# A nanobody against a helix-turn-helix protein

How can a binder cover exposed aromatic and aliphatic side chains without stranding the charged groups among them? That is the problem posed by this largely helical site on a helix-turn-helix domain-containing protein from Gammaproteobacteria. All structures and binding outcomes here come from computation, not experiment.

Target sequence: IPADPLVGIHEHPAQPWSLESLAARAGMSRSAFARSFHDTVGCTPGQYLQDWRIALVQRGLRQGRPLKQLADEVGYAGEAALSRAFKAQVGHSPRMWRKSSL

Starting nanobody: QVQLQESGGGLVQAGGSLRLSCAASGSTLGIKFMGWYRQAPGKEREQVAGIELFDDTNYADSVKGRFTISRDNDTVYLQMNSLKPEDTAVYYCAARVFGSSSGADDPDYWGQGTQVTVSS

In silico complex, binder last:
Amino acid sequence: IPADPLVGIHEHPAQPWSLESLAARAGMSRSAFARSFHDTVGCTPGQYLQDWRIALVQRGLRQGRPLKQLADEVGYAGEAALSRAFKAQVGHSPRMWRKSSL
Amino acid sequence: QVQLQESGGGLVQAGGSLRLSCAASGSTLGIKFMGWYRQAPGKEREQVAGIELFDDTNYADSVKGRFTISRDNDTVYLQMNSLKPEDTAVYYCAARVFGSSSGADDPDYWGQGTQVTVSS
């Protein structure tokens, strides 16, 4: 798989990336891109993006940054949307996770 | 799918050094964590060192200052200095990947292990 889609996600996590836009960045059709991404990365592009956004939020929380700012930076509509996604992925709300991680 | 292959274990005298290597293959672009765990006979497996996203490293208190984890592409190393008999264990390489359904801290893939024996 070309590196351009991963670089796009890593450098621009807030962009509303889609299968189409990532595939276009790779110069591939949607179906070819989805298959190639799964074979080389091991998950779907959507799962990757979600995990990357949550990893960035975790780093920001350790640095003491506010959840509202982090939600905007990684492309969530607001704190509530981020909190739902965070709890689903991590198993704890961001507030609970920050306390147990610090 | 990820495969992990450890090497570099062996017998060494107390105070000596060893360097462990772990080569990852397969869907390696999906690896978000690689680390070393160890298990001594009759004890639970414990994390020794890890490299997370953004190259953040962490170490168990028992090895801080003596062990160093590093990464070169898909290979992770554990430099073990000032070895003590209590470091004797089977050392396992482990990885956590993007998109995993396992627990947040549980590795998704494990190597076969390599024996480290430190004699006094």
């Amino acid at each position: 798989i070309p590196a351009d889609p991963l670089v796009g996600i890593h450098e621009h996590p807030a962009q509303p990336w889609s299968l189409e836009s990532l595939a276009a960045r790779a110069g591939m059709s949607r179906s070819a891109f989805a298959r190639s991404f799964h074979d080389t990365v091991g998950c779907t592009p959507g799962q990757y993006l979600q995990d990357w956004r949550i990893a960035l939020v975790q780093r920001g929380l350790r640095q003491g940054r506010p959840l509202k700012q982090l939600a905007d930076e990684v492309g969530y509509a607001g704190e509530a949307a981020l909190s739902r996604a965070f709890k689903a992925q991590v198993g704890h709300s961001p507030r609970m996770w920050r306390k147990s991680s610090l | 799918q990820v495969q992990l292959q450890e090497s570099g274990g062996g017998l060494v005298q107390a105070g000596g050094s060893l360097r462990l290597s772990c080569a990852a293959s397969g869907s390696t672009l999906g690896i978000k964590f690689m680390g070393w765990y160890r298990q001594a006979p009759g004890k639970e497996r414990e994390q020794v060192a890890g490299i997370e996203l953004f190259d953040d490293t962490n170490y168990a208190d028992s090895v801080k200052g003596r062990f160093t984890i590093s990464r070169d592409n898909d290979t992770v190393y554990l430099q073990m200095n000032s070895l003590k008999p209590e470091d004797t264990a089977v050392y396992y390489c482990a990885a956590r990947v993007f998109g995993s359904s396992s627990g947040a801290d549980d590795p998704d893939y494990w190597g076969q292990g390599t024996q480290v024996t430190v004699s006094s």

Numbering is sequential along each chain, with no antibody scheme. Swaps are always in the binder, and each candidate is built on and compared with the best design so far.

## The central helix and CDR2

How would a binder carrying Asp55 to Gly and Phe98 to Arg fare? Likely far worse, with no reliable pose. Asp55 in CDR2 has no steady contact, but Phe98 in CDR3 rests against target Tyr48, Asp51 and Trp52. Arginine may suit those rings poorly despite the nearby acid, though the glycine could also contribute.

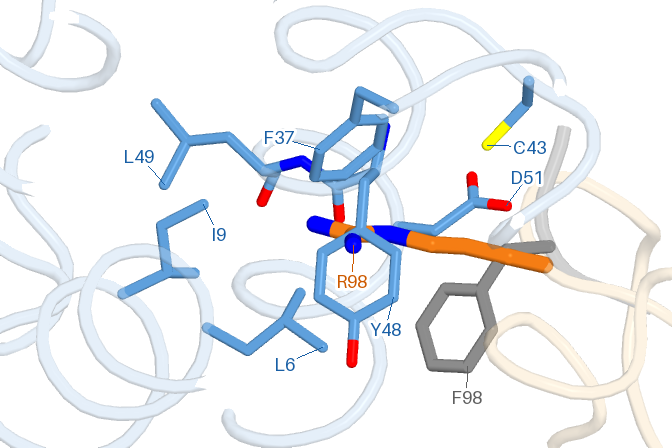
Phe98 to Arg, overlaid on the earlier pose near target Tyr48 and Asp51, with the old side chain gray, the new orange and target residues blue. In every panel, a dashed line is a polar contact in that particular model; a bond that most other predictions lack is treated as absent in the text.

Are Lys32 to Glu and Phe54 to Glu predicted to strengthen or weaken binding? To weaken it greatly, leaving no dependable pose. Lys32 in CDR1 forms a salt bridge with target Asp51, while Phe54 in CDR2 lies on target Trp52, Ala55, Leu56 and Arg59. One glutamate would face a like charge and the other a mostly greasy patch, so either could be responsible.

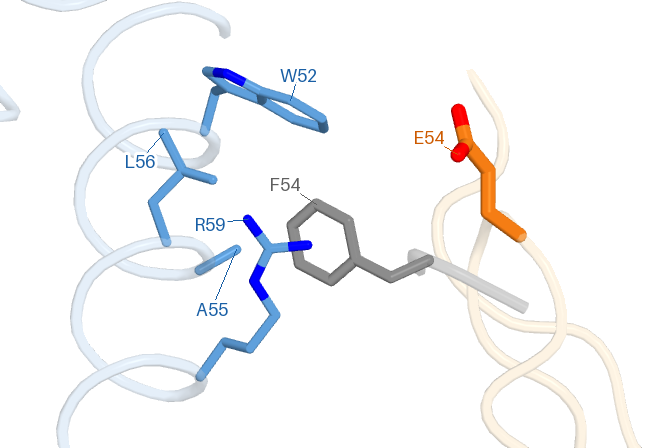
Phe54 to Glu, overlaid on the earlier pose beside target Trp52, Ala55, Leu56 and Arg59.

Do Asp56 to Asn and Asn58 to Ile improve or spoil modelled binding? They improve it, and both are carried forward. Neither CDR2 position has a steady contact beforehand. Afterward Asn56 grazes target Arg62, Ile58 still has no partner, and binder Glu52 gains a salt bridge to Arg62. The benefit may therefore be indirect.

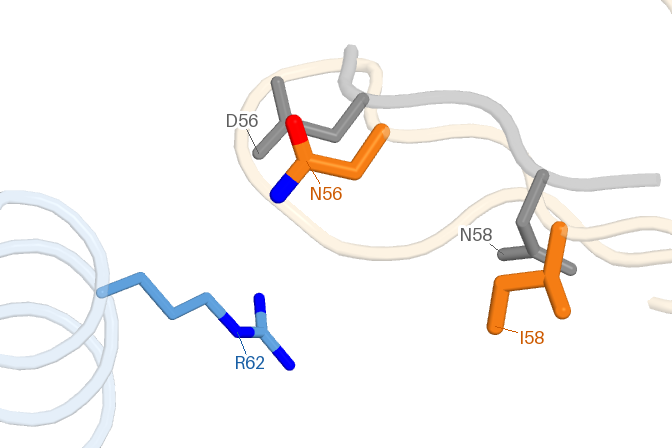
Asp56 to Asn and Asn58 to Ile, with target Arg62.

## CDR1 beside target Val41

With Gly30 to Met and Ala104 to Pro, how would the binder do? Likely far worse, and no convincing pose emerges. Gly30 makes a backbone-to-backbone hydrogen bond with target Val41, whereas Ala104 in CDR3 has no steady contact. In this pose, such a close approach may leave little room for a side chain.

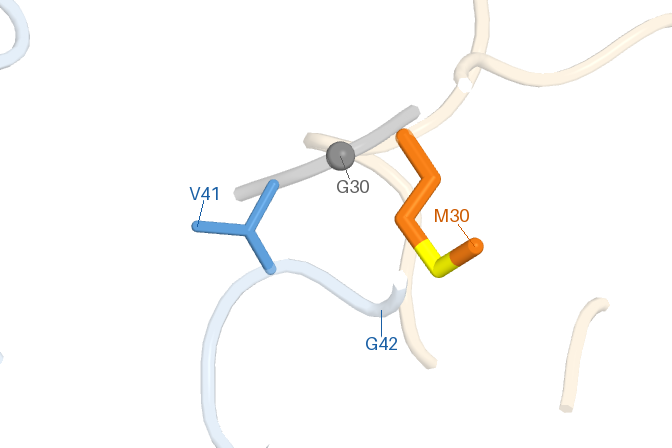
Gly30 to Met, near target Val41 and Gly42.

Is Gly30 to Met with Gly103 to Ser predicted to strengthen or weaken binding? To weaken it sharply, again without a settled pose. Gly103 in CDR3 has no lasting contact to lose. The shared methionine is the likelier cause while CDR1 hugs target Val41, although it is never tested alone.

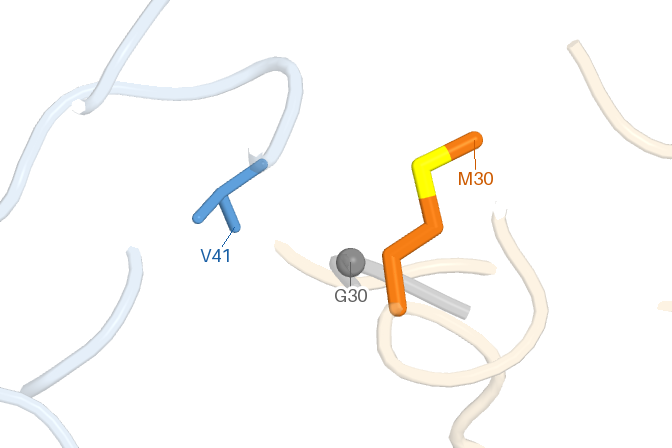
Gly30 to Met, beside target Val41.

Do Gly30 to Asp and Phe54 to Leu help or harm predicted binding? They harm it severely, and no pose is trustworthy. Aspartate would put charge at the backbone contact with target Val41. Leucine stays greasy but lacks the flat ring that covers target Trp52 and its neighbors. The two effects cannot be separated.

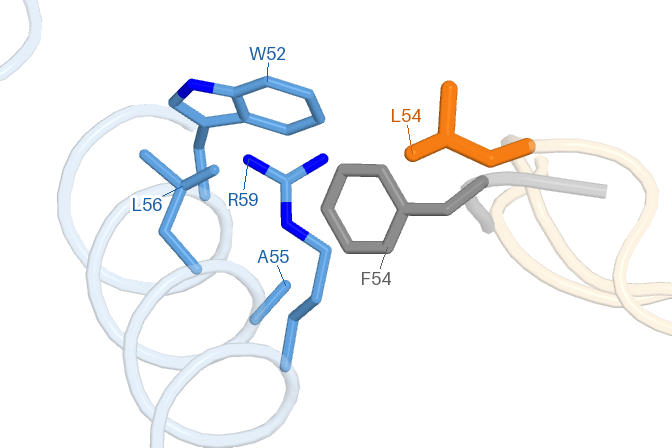
Phe54 to Leu, overlaid on the earlier pose with target Trp52, Ala55, Leu56 and Arg59.

## Around target Tyr48 and Asp51

How would a binder with Glu52 to Phe and Phe98 to Trp compare? Likely worse. Binder position 52 trades its salt bridge with target Arg62 for packing on target Gln58, Val90 and Trp97, while Trp98 keeps the old ring's partners. The pose shifts: CDR2 gains contacts with target Arg62, His92 and Trp97, but CDR1 loses several along target Asp39 to Val41. Here the gains apparently fail to cover the costs.

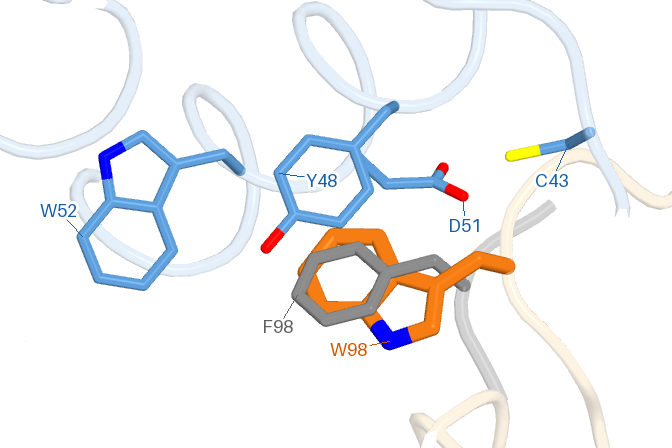
Phe98 to Trp, with target Tyr48, Asp51 and Trp52.

Are Leu29 to Ile and Phe98 to Arg expected to strengthen or weaken binding? To weaken it greatly, with no credible pose. Leu29 in CDR1 nestles against target Leu6, Thr40 and Val41, and its backbone bonds to Thr40. Isoleucine's earlier branching might disturb that fit, and arginine again removes the ring beside target Tyr48.

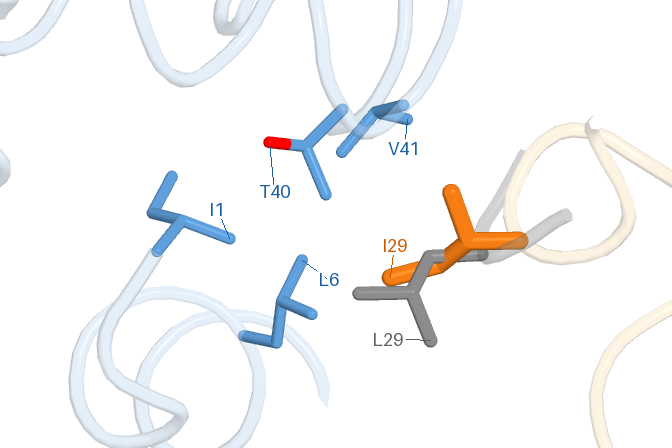
Leu29 to Ile, near target Leu6, Thr40 and Val41.

Do Asn56 to Asp and Phe98 to Asp improve or spoil modelled binding? They spoil it badly, leaving the pose undetermined. Asn56 only brushes target Arg62, and the starting design tolerates aspartate there. Suspicion falls on Asp98, which gives up aromatic packing and would bring an acid toward target Asp51.

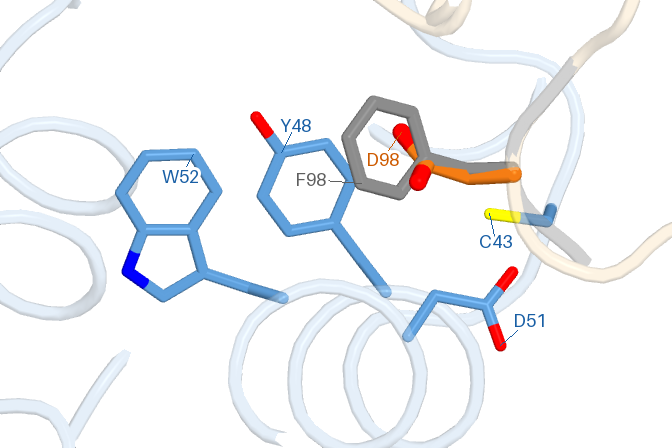
Phe98 to Asp, overlaid on the earlier pose by target Tyr48, Asp51 and Trp52.

How would Val97 to Thr and Pro107 to Ala fare? Likely worse. Neither CDR3 residue has a steady contact beforehand, and afterward Thr97 just reaches target Asp51. Binder Gly30 loses its hydrogen bond to target Val41, but the contacts do not explain how these swaps cause that.

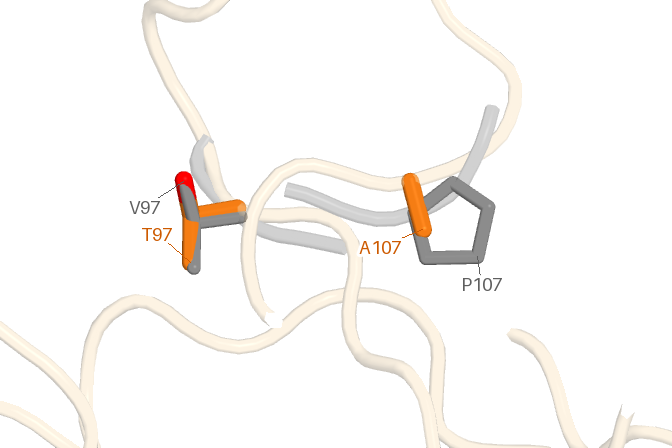
Val97 to Thr and Pro107 to Ala, with no target residue near enough to draw.

Are Gly30 to Leu and Ser100 to Asp predicted to strengthen or weaken binding? To weaken it markedly, with no reliable pose. Leucine may crowd the present backbone contact with target Val41. Ser100 in CDR3 lightly touches target Asp51 and Gln89, so an aspartate there could add repulsion.

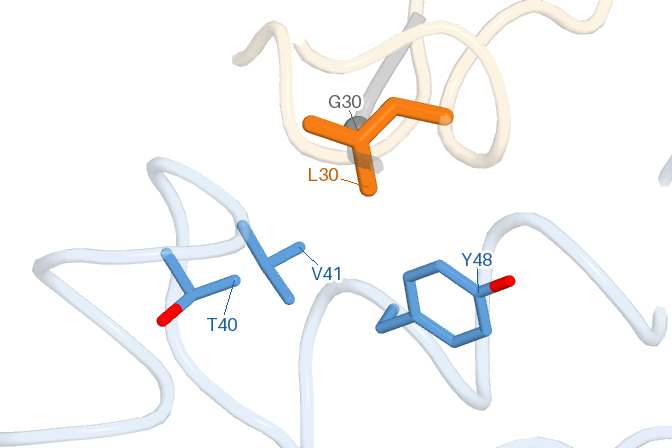
Gly30 to Leu, with target Thr40, Val41 and Tyr48.

## Around target Val90 and Trp97

Do Glu52 to Trp and Ala104 to Pro help or harm predicted binding? They help, and this candidate becomes the best design so far. Binder Trp52 gives up the salt bridge to target Arg62 and spreads over target Gln58, Val90 and Trp97. Pro104 meets target Gly91, where alanine had no partner.

The pose shifts, costing binder Ser27 its contacts and Leu29 its backbone bond. In return, binder Lys32 packs against target Asp51 and hydrogen-bonds to Gln89, and binder Leu53 reaches target Ala55. A broad ring and a stiffer loop plausibly suit this arrangement, but neither earns the credit alone.

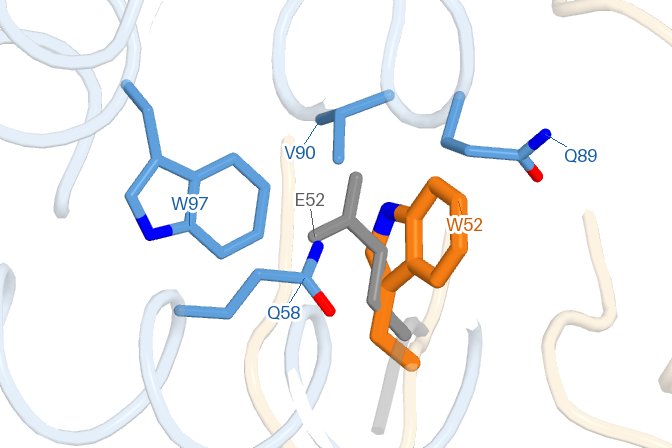
Glu52 to Trp, with the old binder overlaid on the new pose near target Gln58, Val90 and Trp97.

How would the binder fare with Phe98 to Trp and Pro104 to Leu? Likely worse. Trp98 adds target Trp52 to its contacts with Tyr48 and Asp51, and Leu104 extends from target Gly91 to Val90 and His92. Touching more residues does not ensure a better fit: the larger ring may sit awkwardly, or the loop may miss proline's rigidity.

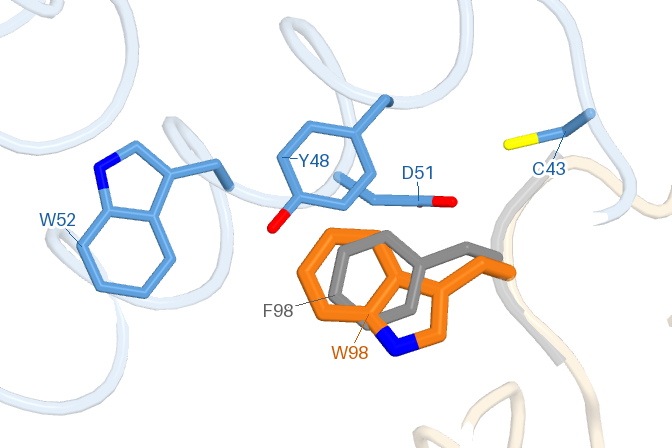
Phe98 to Trp, among target Tyr48, Asp51 and Trp52.

## Target Val41 and the central helix

Are Gly30 to Met and Val97 to Thr predicted to strengthen or weaken binding? To strengthen it, and both are kept. In the shifted pose Gly30 has no steady contact, and Met30 now packs against target Val41. Thr97 skims target Asp51 as valine does, and binder Pro104 gains target Val90. Both swaps appear in earlier losing candidates, suggesting that the new pose changes what fits.

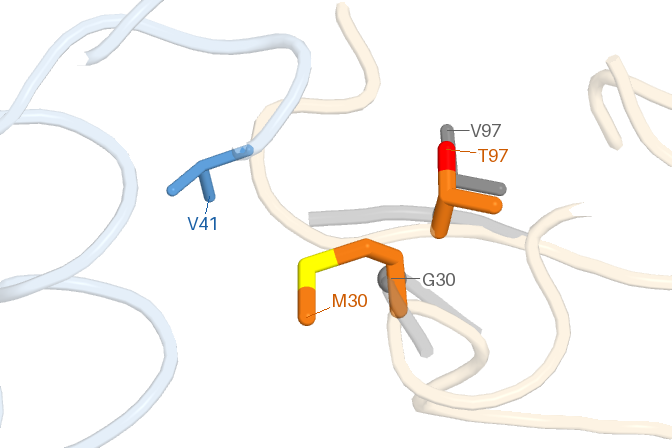
Gly30 to Met and Val97 to Thr, with target Val41.

Do Phe54 to Ile and Thr57 to Ser improve or spoil modelled binding? They spoil it greatly. Ile54 keeps all the ring's partners, and Ser57 keeps the backbone hydrogen bond to target Arg62. Binder Asn56 even gains contacts with target Ala55 and Gln58. The contacts do not explain the drop, though isoleucine may cover the patch less snugly than a ring.

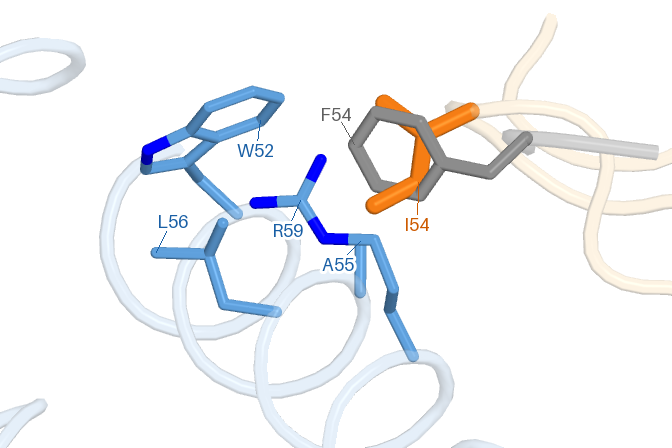
Phe54 to Ile, against target Trp52, Ala55, Leu56 and Arg59.

How would a binder carrying Leu53 to Phe and Gly99 to Tyr do? Likely far worse, with no dependable pose. Leu53 in CDR2 rests on target Ala55, and the backbone of Gly99 in CDR3 hydrogen-bonds to target Asp51. Either ring could overcrowd a close contact.

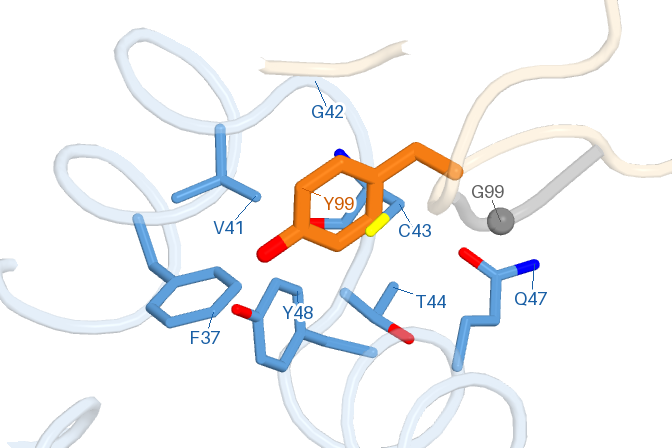
Gly99 to Tyr, overlaid on the earlier pose near target Cys43, Gln47 and Tyr48.

## The whole interface

The best design overall carries Gly30 to Met, Glu52 to Trp, Asp56 to Asn, Asn58 to Ile, Val97 to Thr and Ala104 to Pro. It is predicted to bind far better than the start, with a confidently modelled interface.

Final nanobody: QVQLQESGGGLVQAGGSLRLSCAASGSTLMIKFMGWYRQAPGKEREQVAGIWLFDNTIYADSVKGRFTISRDNDTVYLQMNSLKPEDTAVYYCAARTFGSSSGPDDPDYWGQGTQVTVSS

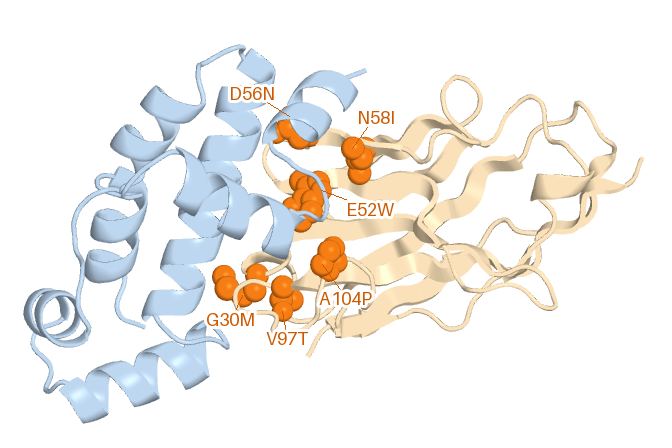
The final complex, target pale blue and binder pale orange, with side chains that differ from the start as orange spheres.

The predictions favor phenylalanines at binder positions 54 and 98, the first over target Trp52, Ala55, Leu56 and Arg59, the second against target Tyr48 and Asp51. Target Asp51 is best served by the binder's positive Lys32 and the backbone of its Gly99, with binder Leu53 on nearby target Ala55.

At the edges, the favored design sets Trp52 on target Gln58, Val90 and Trp97, Ile58 on target His92 and Trp97, and Pro104 on target Val90 and Gly91. Binder Thr57 and Arg96 add hydrogen bonds to target Arg62 and Gln89. Hydrophobic Met30 suits target Val41 only in the shifted pose.

Since every swap is tested in a pair, the cautions are inferences: avoid acids near target Asp51, replacements for either phenylalanine, and added bulk where the binder's backbone already meets the target.